The binder covered a mostly β-strand surface of the Legionella macrophage killing protein with similarity to conjugation protein: an exposed strand edge and the neighbouring face, where hydrophobic and charged side chains mix. All structures and outcomes here were computed, and none was measured.

Target sequence: MKTMHYIRFACAISLVISSLAYDYTDRDVLSWAQQTLMETLSASYNDKPADNEAIQKKYYSAAWDQMVNFFHEKLDLIRSQQLTLHPRPLTNPVIVASGQLAGFQSWRVDQIFNIPELRANIRFSVLVINAKPDEDPPFLIESLNMQVENY

Starting minibinder, 91 residues: MDEDELEELIEELEEFLEEVRDRLLADPDAPVIEVYFNGDVPFDSRNEEVRKILAAIIEAIVDFLDSLDLPYYLKYDIEDNNIHLTFKRID

The predicted pose of the binder on its target:
């Protein structure tokens, strides 16, 4: 009798804690993801390492390494032609999956960008996680996938 | 989490991914599909490799949906040693 009451009480507490974790809207996430990708893709031949510090903090290290690899592949073109990149969205950002990832709210956001200076379209799929509780917004890109189409 | 526990987790999750694929292929017109995982090893969310594996699972499932043009929205709840997936058809 008392053991069953304790079990039901513990379950109710767990549900209340889970409910308190949802205070950001889909629109907040979509706007943040698009802005973060736009800032990251807006590169210039004369960028300095310090220019990337604030942007890099928005990514988990493995996700940032994928962005670094992309720019490393394009670096010769950017430098030799002295390009400043002007990315533009081809699609609206879309949340295709969301939920709790090991205690953190997370969202998978898909969006396609065009970078005319590189003659490339890039399909992004980013996993945004609510991992920085002391920040506003508390978002981080945990992982990403890039499909690059050169034309 | 030690290396043996991580390897066991990966094996369990690979079997789970196969189950998810089978469930989606078996009834691709269902309005809702739910799939559950209960592992032997708790997820350590502070472990970088565990977080990478969990993110890769989500990516693999969404990529699978895209490859088959299945119009499902995925909701997930990954906590402790449990994964609850809910696929809701959006058309």
């Amino acid at each position: 009798m008392k053991t069953m009451h304790y079990i039901r009480f513990a379950c109710a507490i767990s549900l209340v804690i889970s409910s308190l974790a949802y205070d950001y809207t889909d629109r907040d996430v979509l706007s943040w993801a698009q802005q973060t990708l736009m800032e990251t893709l807006s590169a210039s031949y004369n960028d300095k390492p310090a220019d990337n510090e604030a942007i890099q903090k928005k990514y988990y290290s493995a996700a940032w390494d994928q962005m670094v690899n992309f720019f490393h592949e394009k670096l010769d073109l950017i430098r030799s032609q002295q390009l400043t990149l002007h990315p533009r969205p081809l699609t609206n950002p879309v949340i295709v999956a969301s939920g709790q990832l090991a205690g953190f709210q997370s969202w998978r956001v898909d969006q396609i960008f065009n970078i005319p200076e590189l003659r490339a379209n890039i399909r992004f799929s980013v996993l945004v996680i609510n991992a920085k509780p002391d920040e506003d917004p508390p978002f981080l890109i945990e992982s990403l996938n890039m499909q690059v189409e050169n034309y | 989490m030690d290396e043996d526990e991580l390897e066991e987790l990966i094996e369990e999750l690979e079997e789970f991914l196969e189950e998810v694929r089978d469930r989606l292929l078996a009834d691709p017109d269902a309005p809702v599909i739910e799939v559950y995982f209960n592992g032997d090893v708790p997820f350590d969310s502070r472990n970088e490799e565990v977080r990478k594996i969990l993110a890769a699972i989500i990516e693999a499932i969404v990529d699978f949906l895209d490859s088959l043009d299945l119009p499902y929205y995925l909701k997930y709840d990954i906590e402790d040693n449990n994964i609850h997936l809910t696929f809701k058809r959006i058309d």

The binder's second strand paired with the target's edge, using the backbones of L74, Y76 and I78 to hydrogen-bond with target S98, Q100 and A102. Its second helix lay alongside, with L54 against target L101, V62 against target V96 and R108, and salt bridges from R51 to target E142 and from D63 to target R108. All mutations were made in the binder.

## Round 1: positions 55 and 73

A to V at position 55 and Y to K at position 73 came out ahead of the starting design in the prediction. Valine rested on target L127, which alanine had only grazed. Lysine exchanged tyrosine's contacts with target V96 and S98 for packing on I95 and a salt bridge to D26. Binder R51 also reached target L101. Either mutation may have helped, and both entered the working design, the baseline for comparison.

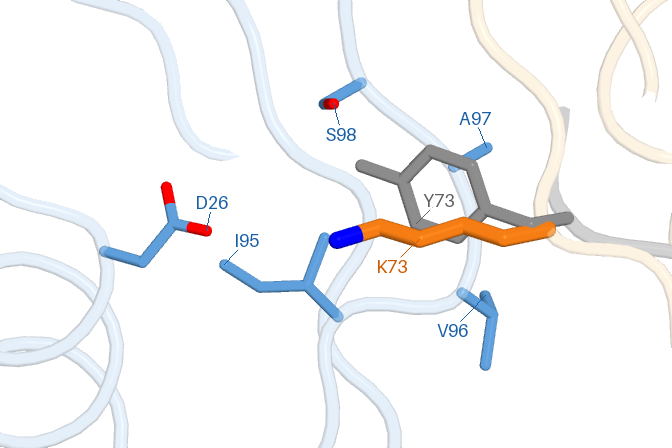
Y to K at position 73, with the old side chain gray, the new one orange, and target residues including D26 and I95 blue. Only one of the repeated predictions is pictured each time, with dashes for its possible hydrogen bonds; the text goes by what most predictions agree on, which may be fewer bonds.

## Round 2: positions 59 and 63

E to S at position 59 and D to N at position 63 were predicted to be tolerated, with no clear gain. Serine kept a backbone hydrogen bond to target R108, while neutral asparagine gave up the salt bridge, suggesting that this charge pair was dispensable. Neither mutation was kept.

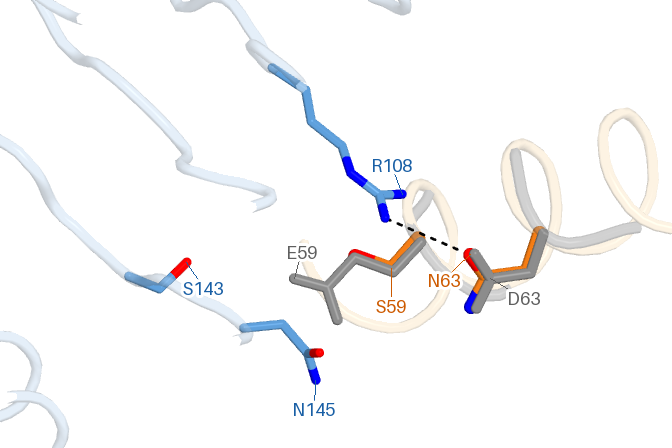
E to S at position 59 and D to N at position 63, with target R108, S143 and N145.

## Round 3: positions 58, 74 and 76

I to W at position 58, L to I at position 74 and Y to N at position 76 made binding far less likely, by the model. No reliable complex emerged, so new contacts could not be read. Binder Y76 had lain along target A97 to Q100, and losing its broad ring was one plausible cause. The working design stood.

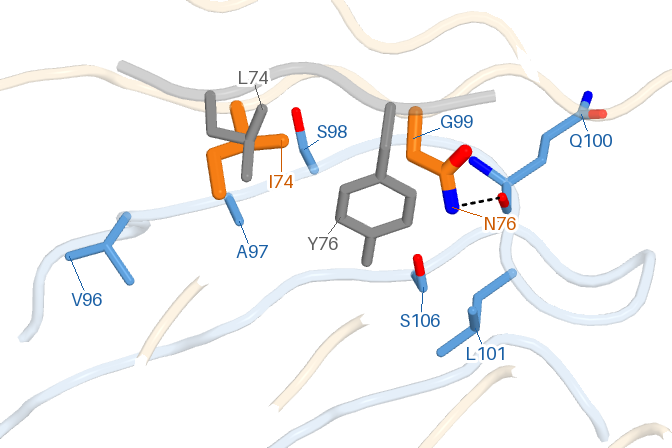
Y to N at position 76 and L to I at position 74, with target V96 to L101.

## Round 4: positions 58 and 76

I to Q at position 58 with Y to S at position 76 came out behind in the prediction and was dropped. Glutamine added a hydrogen bond to target R108. Serine preserved the strand pairing but lost the ring's packing and the hydrogen bond to target S106, suggesting that backbone bonds could not replace side-chain coverage.

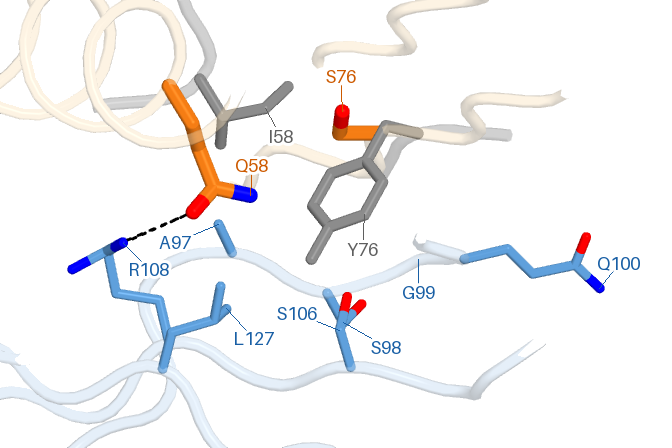
Y to S at position 76 and I to Q at position 58, with target A97 to Q100, S106 and R108.

## Round 5: positions 76, 77 and 78

Y to N at position 76, D to Y at position 77 and I to Y at position 78 were predicted to be severely damaging and were discarded. The binder could not be placed with confidence. Removing one ring while enlarging the side chain against target L101 may have spoiled the strand's fit.

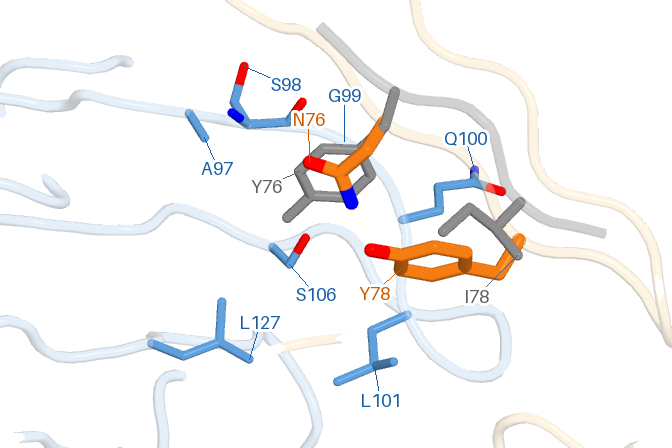
Y to N at position 76 and I to Y at position 78, with target A97 to L101.

## Round 6: positions 78 and 79

With I to W at position 78 and E to F at position 79, the variant fell far behind in the prediction. Tryptophan still touched target L101, but the backbone bond to A102 disappeared, perhaps because its bulk displaced the strand. Phenylalanine found no lasting partner where glutamate had made only glancing contact. Both were set aside.

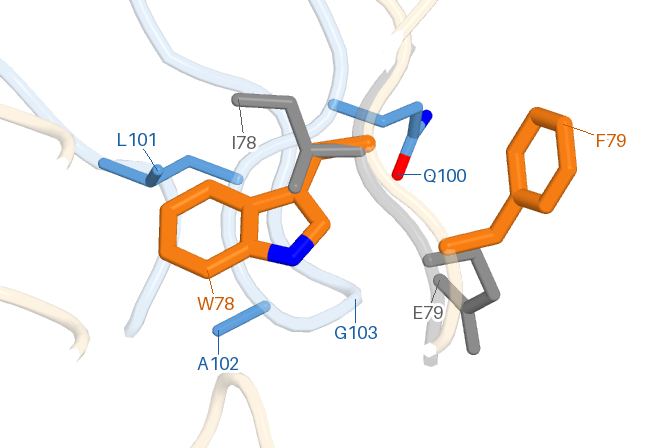
I to W at position 78 and E to F at position 79, with target Q100 to G103.

## Round 7: positions 54, 59 and 62

L to I at position 54, E to L at position 59 and V to K at position 62 left the design much less likely to bind, by the model, and were not retained. The old residues had leaned on target L101, R108 and V96. The new arrangement was uncertain, though a charged lysine would plausibly fit poorly between hydrophobic V96 and positive R108 on the target.

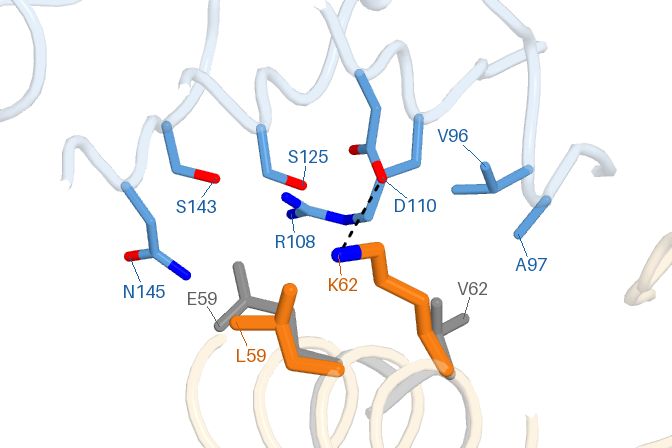
V to K at position 62 and E to L at position 59, with target V96, R108 and S143.

## Round 8: positions 73, 74 and 79

K to D at position 73, L to H at position 74 and E to F at position 79 came out far behind in the prediction, without a dependable docking. Aspartate may have repelled target D26, and polar histidine may have suited target A97 less than leucine had. Nothing was carried forward.

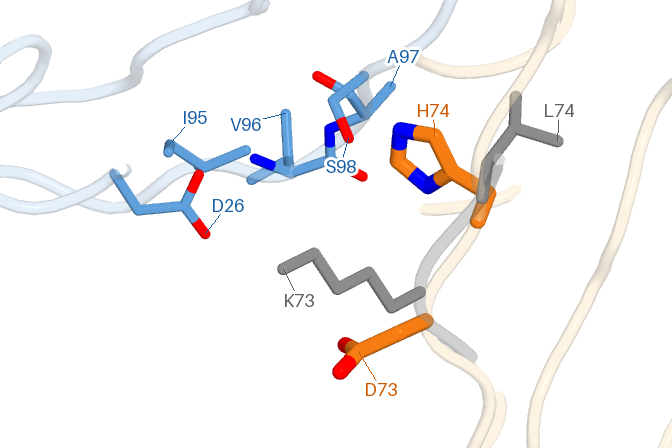
L to H at position 74 and K to D at position 73, overlaid on the earlier pose, with target D26 and I95 to S98.

## Round 9: positions 45, 51 and 74

S to Y at position 45, R to V at position 51 and L to Y at position 74 were predicted to be very damaging and were dropped. The tyrosines kept their predecessors' contacts with target A102, A97 and S98. Valine lost arginine's salt bridge to target E142 and its hold on L101, making it the most visible suspect, though it was never tested alone.

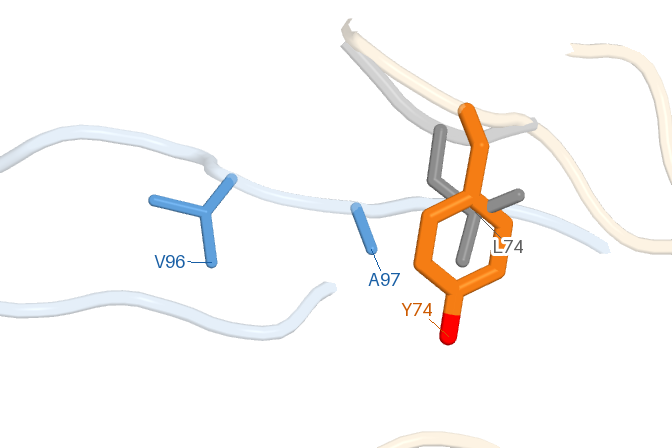
L to Y at position 74, with target V96 and A97.

## Round 10: positions 51, 73 and 76

After R to K at position 51, K to W at position 73 and Y to L at position 76, binding was far less likely, by the model. There was no trustworthy structure to explain why. Lysine retains arginine's charge with fewer hydrogen-bonding options, and leucine lacks tyrosine's flat ring and hydroxyl, so either could have contributed. The working design was unchanged.

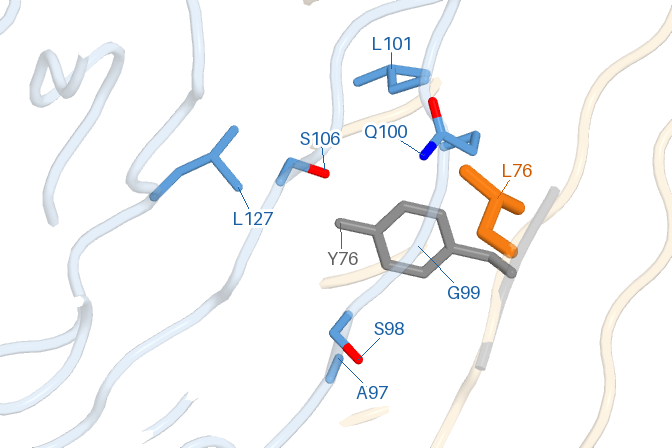
Y to L at position 76, overlaid on the earlier pose, with target A97 to L101 and S106.

## Round 11: positions 46, 58 and 77

R to L at position 46, I to V at position 58 and D to H at position 77 finished far behind in the prediction and were discarded. The original residues had only brushed the target, and the variant had no convincing placement. The contacts did not explain this result.

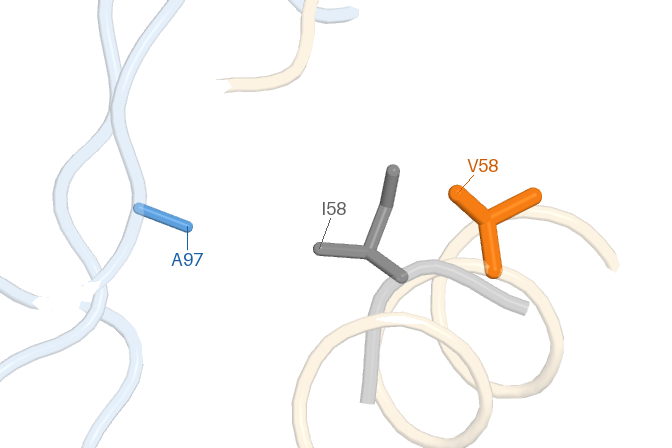
I to V at position 58, overlaid on the earlier pose, with target A97.

## Round 12: positions 62, 74 and 77

V to S at position 62, L to M at position 74 and D to N at position 77 were predicted to be damaging. Methionine and asparagine reproduced the old contacts. Serine hydrogen-bonded to target R108 but no longer covered V96, so a polar bond may have been a poor trade for hydrophobic packing. None was kept.

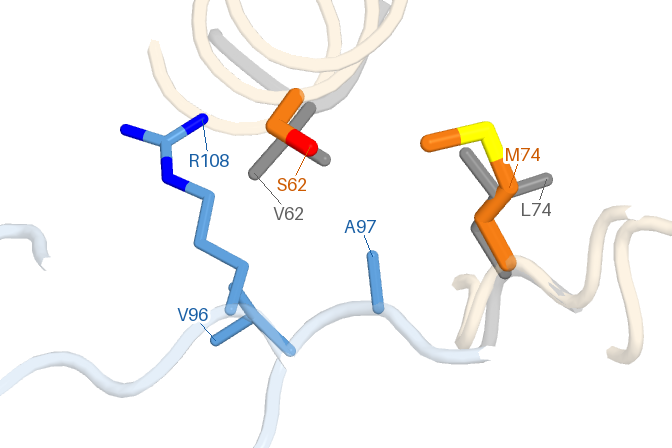
L to M at position 74 and V to S at position 62, with target V96, A97 and R108.

## Round 13: positions 73 and 76

K to Q at position 73 and Y to H at position 76 came out about level in the prediction, leaving the working design in place. Glutamine surrendered the salt bridge to target D26. Histidine still lay over target S98 and G99, and bonded to the backbone of Q100 instead of to S106. Another flat ring could apparently stand in for tyrosine.

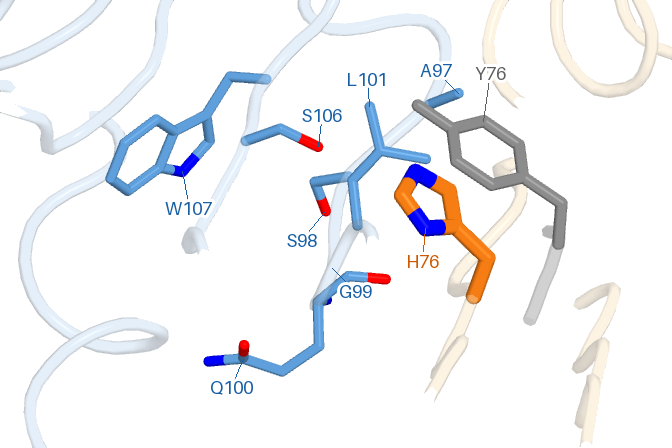
Y to H at position 76, with target A97 to L101, S106 and W107.

## Round 14: positions 58 and 76

I to W at position 58 and Y to T at position 76 gave a design much less likely to bind, by the model, and it was set aside. Its position on the target was unresolved. Threonine probably could not cover the target strand as tyrosine had, and tryptophan may have crowded the interface.

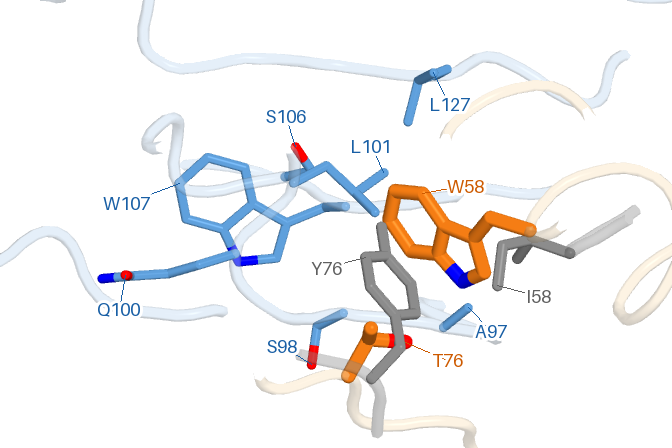
Y to T at position 76 and I to W at position 58, with target A97, S98, S106 and L127.

## Round 15: positions 48, 59 and 75

E to P at position 48, E to H at position 59 and K to Y at position 75 were predicted to be strongly advantageous, and all joined the working design. Histidine hydrogen-bonded to both target R108 and S143, where glutamate had engaged only R108. Proline lost a hydrogen bond to target Y60, and tyrosine, like lysine, scarcely met target S98. The links from binder R51 to target L101 and from binder K73 to target D26 also vanished. Histidine offered the clearest explanation, but the other mutations may have steadied the binder's own fold.

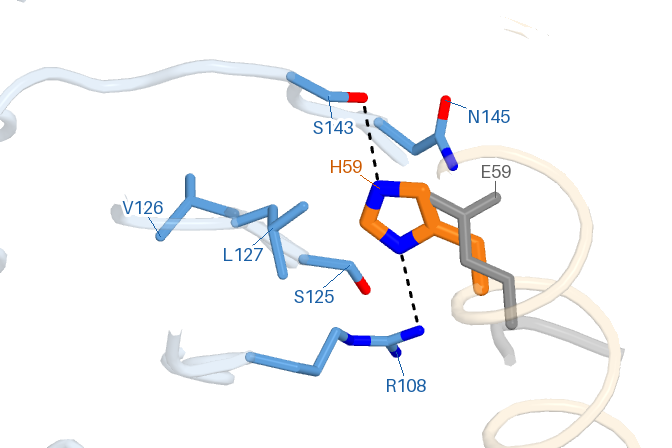
E to H at position 59, with target R108, L127, S143 and N145.

## Round 16: positions 76 and 78

Y to S at position 76 and I to Y at position 78 came out far behind the new working design in the prediction and were dropped. No credible complex formed. As in round 5, the loss of a ring and the added bulk beside target L101 may have disrupted the paired strand.

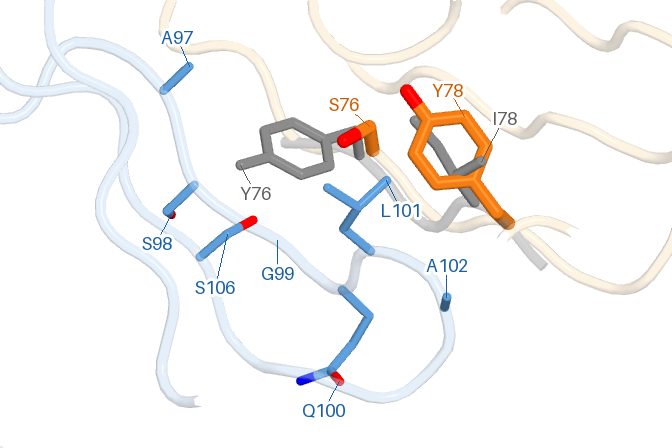
Y to S at position 76 and I to Y at position 78, overlaid on the earlier pose, with target A97 to A102.

## The final design

The best design came from round 15 and was far more likely to bind than the start, by the model. It carried P48, V55, H59, K73 and Y75, and its interface was predicted with confidence.

Final sequence: MDEDELEELIEELEEFLEEVRDRLLADPDAPVIEVYFNGDVPFDSRNPEVRKILVAIIHAIVDFLDSLDLPYKLYYDIEDNNIHLTFKRID

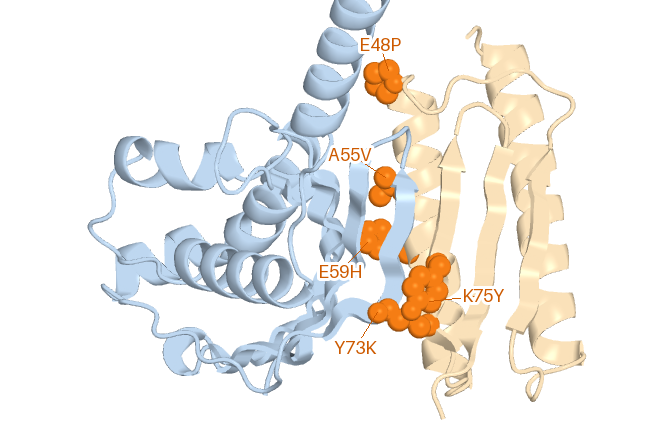
The final complex, with the target pale blue, the binder pale orange and the mutated side chains as orange spheres.

## What this target wants

The predictions favored a binder strand paired with the target edge from V96 to A102, carrying leucine at 74, a flat ring such as tyrosine or histidine at 76, and isoleucine at 78. On the binder helix, they favored modest hydrophobic side chains at 54, 55 and 62, over target L101, L127 and V96 respectively. Beside these sat arginine at 51 for target E142 and histidine at 59 for target R108 and S143. The salt bridges from binder positions 63 and 73 appeared optional.

The predictions disfavored designs with non-aromatic residues at binder position 76, bulky rings at 78, polar or charged residues at 62, or replacements of R51, I58 or L74. Because mutations always came in groups, each single-position preference remains an inference.